# Side-chain requirements of a minibinder against monothiol glutaredoxin-S11

Target, monothiol glutaredoxin-S11 from Mesangiospermae: MDKVMRMSSEKGVVIFTKSSCCLSYAVQVLFQDLGVNPKIHEIDKDPECREIEKALMRLGCSKPVPAVFIGGKLVGSTNEVMSMHLSSSLVPLVKPYLC

Starting minibinder, 92 residues: SRRAALRLYERIAREVISEPHPNLFVAIYILTFVGKALGISFRRIVRALKRLARKFGVSRSEFREVFRIMVRKGYISRREGRELLRRAFKNN

Folding the sequences together gives this model.
Amino acid sequence: MDKVMRMSSEKGVVIFTKSSCCLSYAVQVLFQDLGVNPKIHEIDKDPECREIEKALMRLGCSKPVPAVFIGGKLVGSTNEVMSMHLSSSLVPLVKPYLC
Amino acid sequence: SRRAALRLYERIAREVISEPHPNLFVAIYILTFVGKALGISFRRIVRALKRLARKFGVSRSEFREVFRIMVRKGYISRREGRELLRRAFKNN
Repeated sequence: MDKVMRMSSEKGVVIFTKSSCCLSYAVQVLFQDLGVNPKIHEIDKDPECREIEKALMRLGCSKPVPAVFIGGKLVGSTNEVMSMHLSSSLVPLVKPYLC
Repeated sequence: SRRAALRLYERIAREVISEPHPNLFVAIYILTFVGKALGISFRRIVRALKRLARKFGVSRSEFREVFRIMVRKGYISRREGRELLRRAFKNN
């Protein structure tokens, strides 16, 4: 839990993913288009992968990846982020971290 | 490479369409936005959109609304939005 909480706050936007997770590409491209470079944690390459997965699941990520944190707070996965963008509620959340 | 980009797009499309209860607006958006970002042809993007529409009964108005949002955000042109909409319902 402590590791995930530190990792999720490393940058304005943090994405936990696996190298096999193709939907994380859609999320990454969206943030790059908005002018934000997210920190990417490929948890399948971390020796503590299982601990990280358990922590993300406790936070509410059932798959558990991709998991998106903005300002250290869990926003959700692909559907939640894209839905927020379509409703124009995503940009206000990332605005402090632009540039 | 183009082959790698197409392979990635096909994986993404499969994941989107395999969701049993998708948010249709999100699904349309991902298929179109990612396709444009990867340089996927309109023909292939339309093919994926038709699969989505056939499986979940996506209406013309749902496609139109998402494409209008994408035009407003600058992701596709007005001409591209009209063409995508027309092609997705060509067999209706």

The site is largely helical, comprising target residues from Ser20 to Asp33, a second stretch from Thr78 to Ser88, and Lys63 in a loop. The binder meets it mainly through helices 1, 2 and 4. All structures and outcomes are computational predictions, untested by experiment. Each variant is built on and compared with the baseline, the best design so far.

## 1. L8A+E15L

In binder helix 1, Leu8 rests against target Cys22 and Tyr25, and Glu15 against target Cys22 and Leu23. The L8A+E15L variant is predicted to bind worse. Ala8 retains only target Tyr25, while Leu15 keeps both partners. Binder Arg11 loses its hydrogen bond to target Ser20, and binder Glu19 its salt bridge to target Lys63. Either substitution could be responsible.

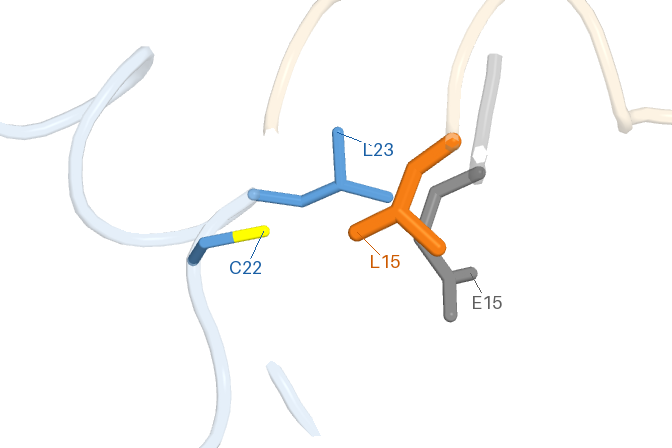
E15L beside target Cys22 and Leu23, with the old side chain gray, the new one orange and target residues blue. Dashes in these pictures mark polar contacts in a single prediction; the discussion ignores those that don't recur across predictions.

## 2. I69A

Ile69, in binder helix 4, lies against target Leu86. With I69A, recognition of the target is expected to continue essentially unaltered, and the baseline stands. Alanine only grazes the leucine, suggesting that this contact contributes little.

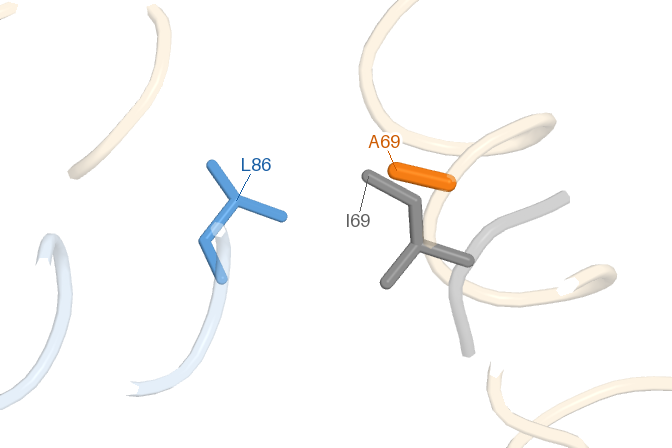
I69A beside target Leu86.

## 3. E15G

This substitution removes the binder side chain covering target Cys22 and Leu23. Predicted affinity after E15G stands below that of the baseline. Gly15 makes no lasting contact, and the binder adopts a different pose. Lost packing and glycine's poor helix propensity may both contribute.

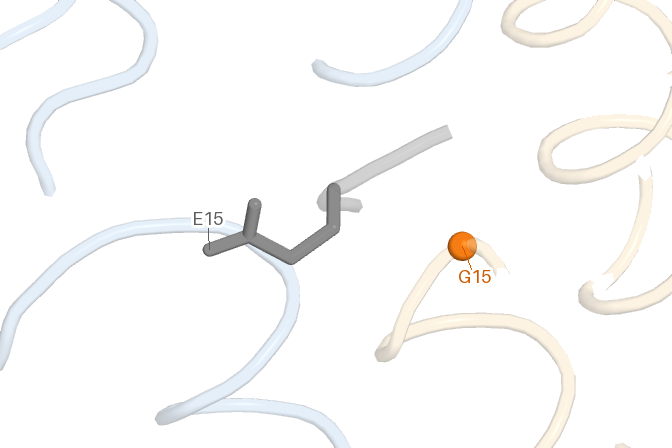
E15G, with the old binder laid onto the new pose.

## 4. N23T+F33E

Binder Asn23, in a loop, brushes target Ser83, while Phe33 in helix 2 sits on target Val29 and Leu30. For N23T+F33E, binding is expected to decrease sharply. Neither new residue holds a contact, and the pose shifts. A carboxylate probably suits this hydrophobic patch near target Asp33 poorly, although the loop substitution may also be costly.

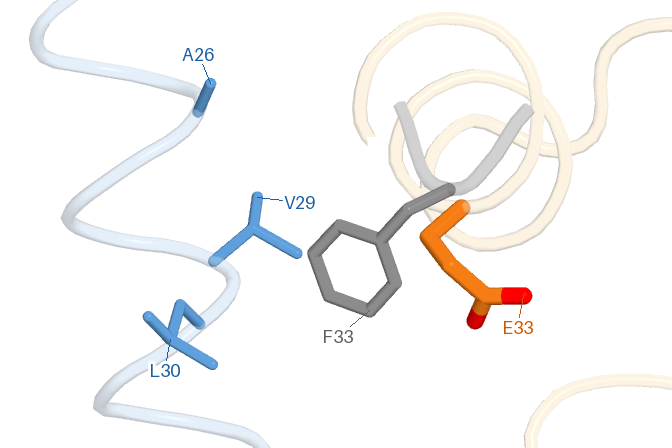
F33E with target Ala26, Val29 and Leu30.

## 5. V26N

Val26, in binder helix 2, nestles among target Asn79, Met82 and Ser83. When V26N is introduced, the modelled complex is weaker. Asn26 still meets the methionine and adds hydrogen bonds to target Asn79 and Ser83. These apparently fail to repay the cost of withdrawing an amide from water.

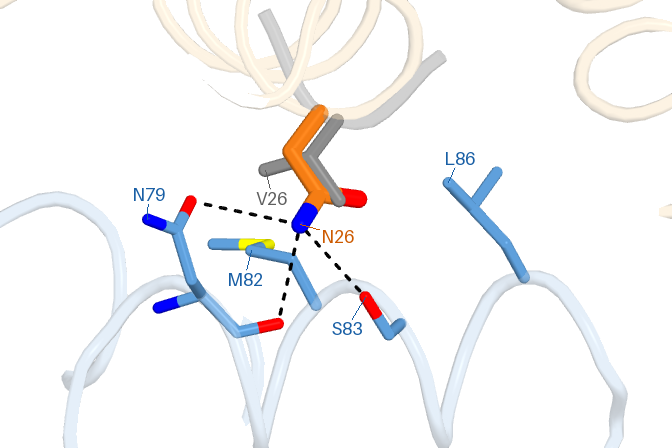
V26N among target Asn79, Met82, Ser83 and Leu86.

## 6. F25G+I30A

In binder helix 2, Phe25 skims target Leu86 and Ile30 presses on target Met82. The F25G+I30A variant is predicted to bind worse. Ala30 scarcely reaches the methionine, and Gly25 remains peripheral. Reduced packing or a helix loosened by glycine could explain the decline.

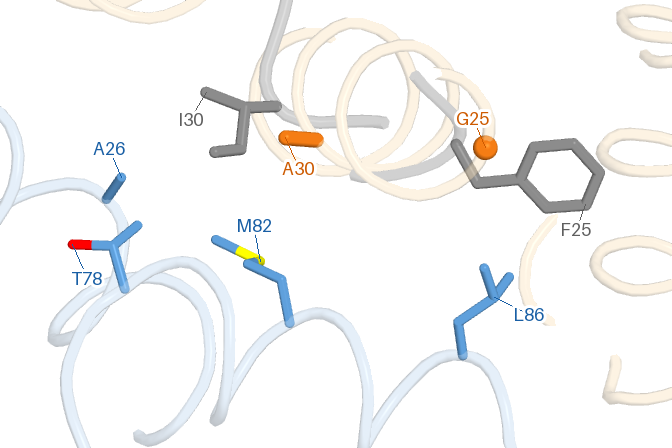
F25G+I30A with target Ala26, Thr78, Met82 and Leu86.

## 7. F89M

Phe89, in binder helix 5, has no persistent contact with the target. Should F89M be made, recognition is predicted to improve, and this variant becomes the baseline. Met89 also stays off the interface, although binder Phe33 gains contact with target Asp33. An adjustment within the binder is conceivable, but the contacts do not explain the gain.

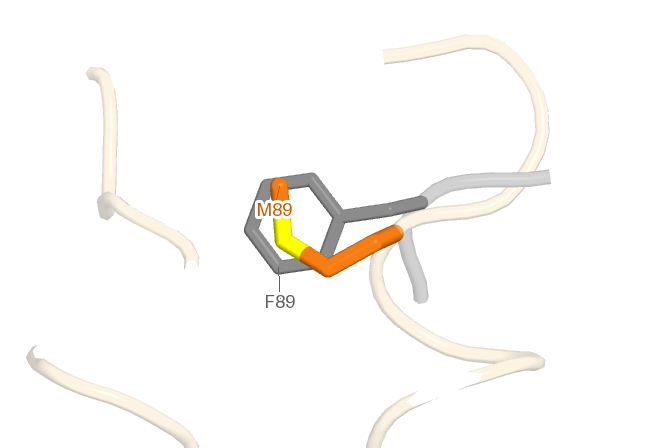
F89M, with no target residue near enough to draw.

## 8. R11E+A48V

Binder Arg11, in helix 1, hydrogen-bonds to the backbone of target Ser20 and leans on target Cys22; Ala48, in binder helix 3, is outside the interface. Computed affinity after R11E+A48V stands about level with that of the baseline, which is retained. Glu11 keeps the cysteine contact without the hydrogen bond, which thus appears dispensable. Val48 does not engage the target.

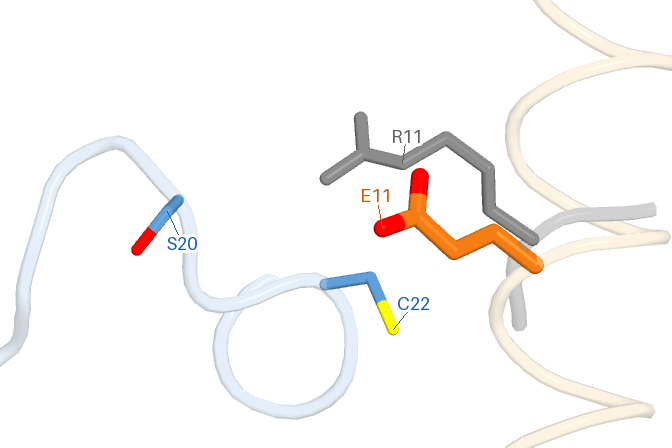
R11E beside target Ser20 and Cys22.

## 9. R11N+N23L

Here the binder gives up Arg11, which engages target Ser20 and Cys22, and Asn23, which grazes target Ser83. For R11N+N23L, binding is expected to fall far below the baseline. The pose shifts, Asn11 holds no contact, and Leu23 only brushes target Cys22. Since the previous variant tolerates losing arginine, the loop substitution is suspect, though Asn11 cannot be excluded.

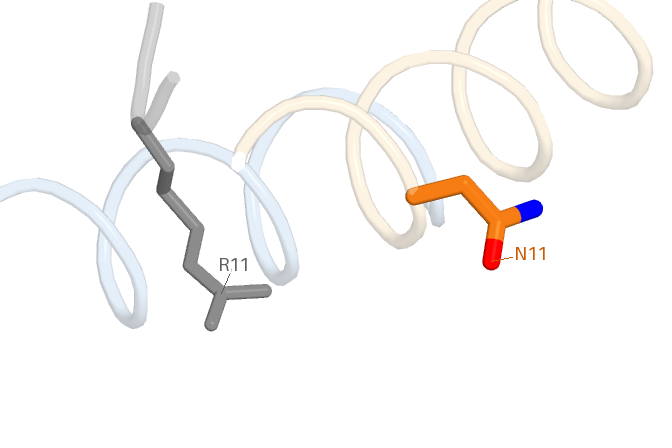
R11N, with the old binder superimposed on the new pose.

## 10. F25Y+K73E

Binder Phe25 lies at the edge of target Leu86. Lys73, in binder helix 4, rests on target His85 and hydrogen-bonds to its backbone and to target Ser88. When F25Y+K73E is introduced, the predicted complex is tighter, and both substitutions enter the baseline. Binder Tyr25 remains peripheral, while Glu73 makes only a hydrogen bond to target His85, with which binder Tyr75 loses contact. These changes do not account for the improvement, and neither substitution can be credited alone.

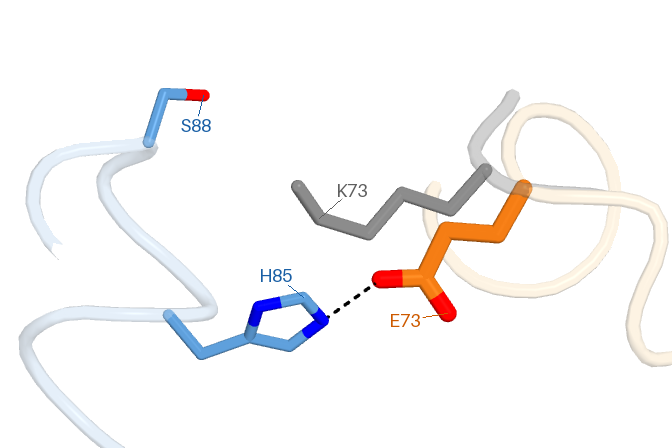
K73E beside target His85 and Ser88.

## 11. V26W

Tryptophan replaces binder Val26, which contacts target Asn79, Met82 and Ser83. The V26W variant is predicted to bind far worse. No reliable pose emerges, so new contacts cannot be assigned. The indole is probably too large for the space valine occupies.

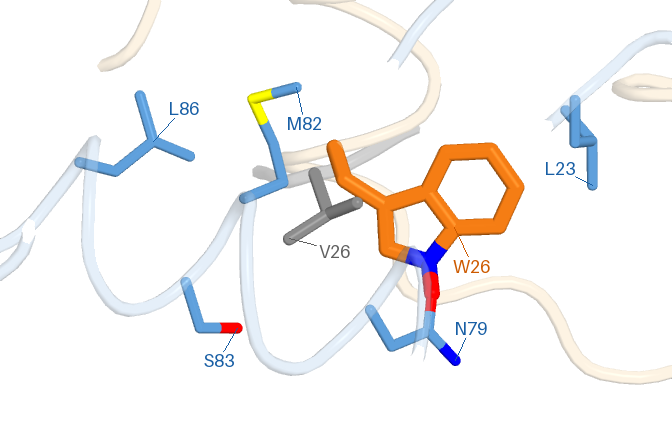
V26W with target Leu23, Asn79, Met82, Ser83 and Leu86.

## 12. N23T+I30M

Binder Asn23 lightly touches target Ser83, and binder Ile30 abuts target Met82. Should N23T+I30M be made, recognition is expected to deteriorate severely. Thr23 still grazes the serine, and Met30 reaches target Thr78 as well as Met82, so the contacts leave the loss unexplained. Every variant replacing binder Asn23 fares very badly, hinting at a role in shaping the loop, but none changes it alone.

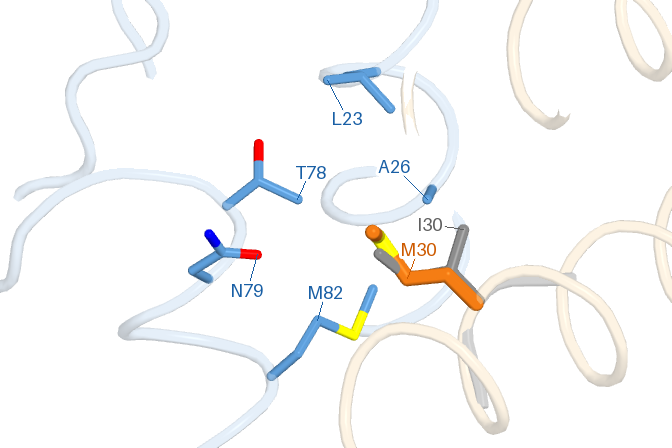
I30M with target Leu23, Ala26, Thr78, Asn79 and Met82.

## 13. E19Q+L38Y

In this baseline, binder loop residue Glu19 has no stable partner, while Leu38 in helix 2 lies against target Tyr25. Predicted affinity after E19Q+L38Y stands far below that of the baseline. Gln19 remains unengaged, and Tyr38 meets target Val29 in a shifted pose. Binder Ile12 and Val34 also lose target Tyr25. The phenol may fit poorly here, though its effect is not isolated.

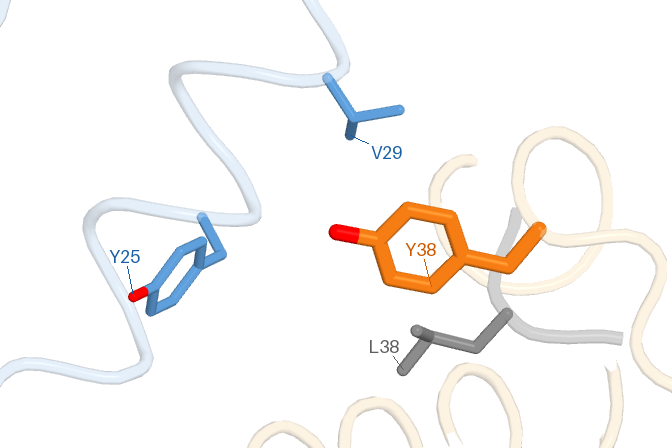
L38Y beside target Tyr25 and Val29.

## 14. Y29F+E73K

Tyr29, in binder helix 2, spans target Met82, His85 and Leu86, and both it and binder Glu73 hydrogen-bond to the histidine. For Y29F+E73K, binding is expected to increase, and both substitutions are carried forward. Phe29 preserves the packing without the hydrogen bond, the restored Lys73 recovers its bonds to target His85 and Ser88, and binder Tyr75 again bonds to the histidine. The ring at position 29 thus seems to matter more than its hydroxyl, although the gain belongs to the pair.

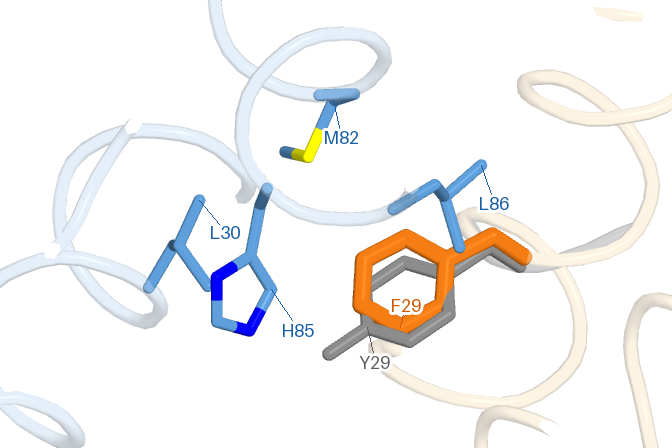
Y29F with target Leu30, Met82, His85 and Leu86.

## 15. F29I+F33V

Binder Phe29 covers target Met82, His85 and Leu86, and binder Phe33 covers target Val29, Leu30 and Asp33. When F29I+F33V is introduced, the modelled complex is much weaker. Neither replacement maintains contact, and the pose moves. These shorter, β-branched side chains probably cannot reach the surfaces the rings cover.

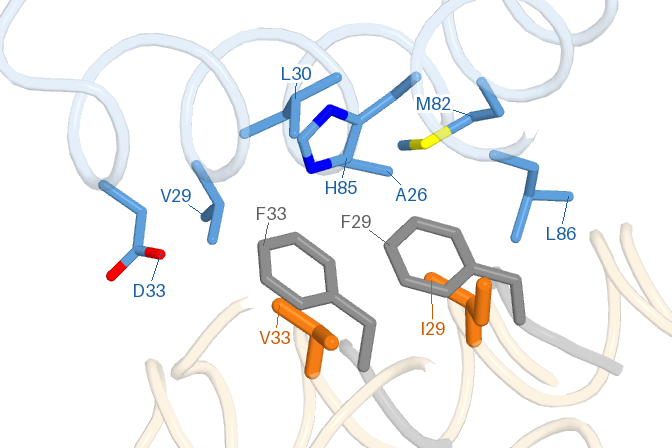
F29I+F33V with target residues including Val29, Leu30, Met82 and His85.

## 16. F33R+L38F

Binder Phe33 contacts target Val29, Leu30 and Asp33, while binder Leu38 contacts target Tyr25. The F33R+L38F variant is predicted to bind about as well, and is not adopted. Arg33 lies along target Val29 and forms a salt bridge with target Asp33, plausibly compensating for the lost ring. Phe38 only skims target Tyr25 and Val29.

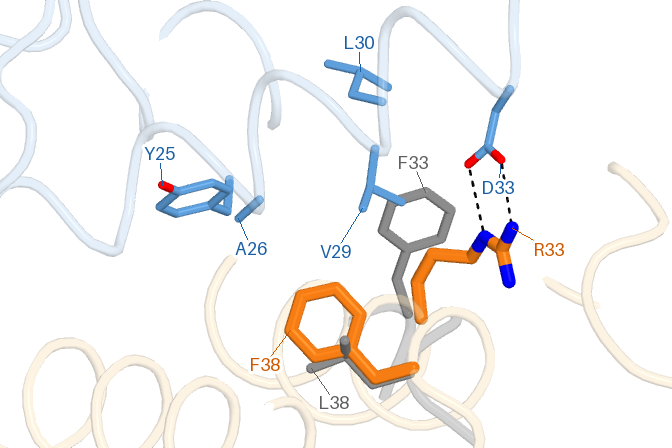
F33R+L38F with target Tyr25, Ala26, Val29, Leu30 and Asp33.

## 17. K73Y

Binder Lys73 lies against target His85, bonding to its backbone and to target Ser88. Should K73Y be made, predicted recognition remains much the same, and the baseline keeps lysine. Tyr73 preserves both interactions with the histidine but not the serine bond, which appears to add little.

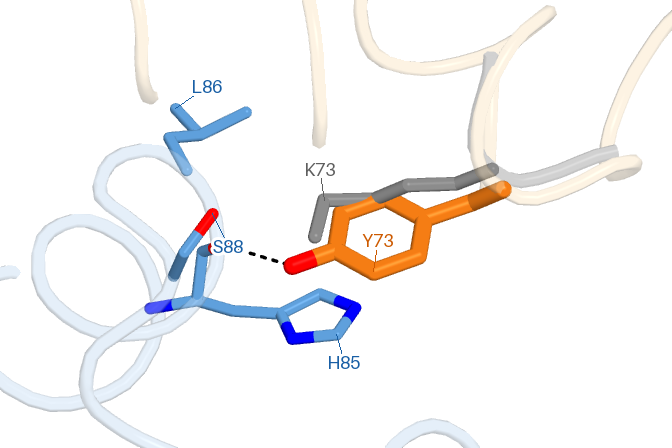
K73Y beside target His85, Leu86 and Ser88.

## 18. A37R+Y75K

Ala37, in binder helix 2, just reaches target Val29, while binder loop residue Tyr75 touches and hydrogen-bonds to target Asp33 and His85. Computed affinity after A37R+Y75K stands roughly level with that of the baseline, which is kept. Both new residues form salt bridges with target Asp33, and Arg37 also hydrogen-bonds to target Gln32 and the backbone of target Val29. Desolvation and the lost tyrosine bonds may offset these additions.

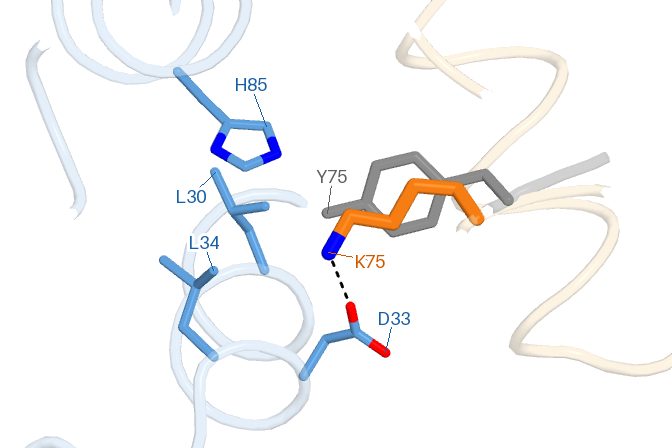
Y75K with target Leu30, Asp33, Leu34 and His85.

## The preferred design and its interface

Variant 14 ranks best overall. It differs from the start by F25Y+Y29F+F89M and is predicted to bind far better, through a confidently modelled interface.

Its sequence: SRRAALRLYERIAREVISEPHPNLYVAIFILTFVGKALGISFRRIVRALKRLARKFGVSRSEFREVFRIMVRKGYISRREGRELLRRAMKNN

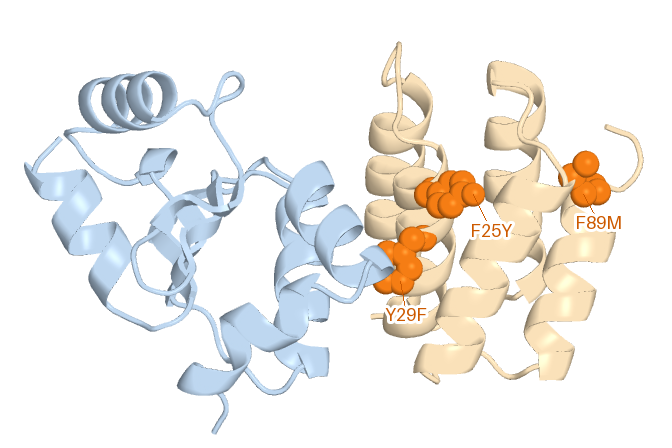
The final complex, with the target pale blue, the binder pale orange and the side chains of F25Y+Y29F+F89M as orange spheres.

The predictions favor a largely hydrophobic face on binder helix 2. Position 26 suits a compact nonpolar residue such as valine against target Asn79, Met82 and Ser83. Position 29 suits an aromatic ring over target Met82, His85 and Leu86, with binder Ile30 alongside. Position 33 appears to need reach, from phenylalanine or from an arginine that pairs with target Asp33. Binder Leu8, Ile12, Val34 and Leu38 surround target Tyr25, while binder Glu15 covers target Cys22 and Leu23. Many of these preferences rest on paired substitutions or on contacts alone.

The models allow more freedom at binder positions 69, 73 and 75, and prefer methionine to phenylalanine at position 89, outside the interface. They disfavor asparagine or tryptophan at 26 and glycine at 15 and, less certainly, short or acidic residues at 33, tyrosine at 38 and replacement of binder Asn23. Added hydrogen bonds and salt bridges do not by themselves ensure better predicted binding, so preserving the fit of helix 2 is the first priority.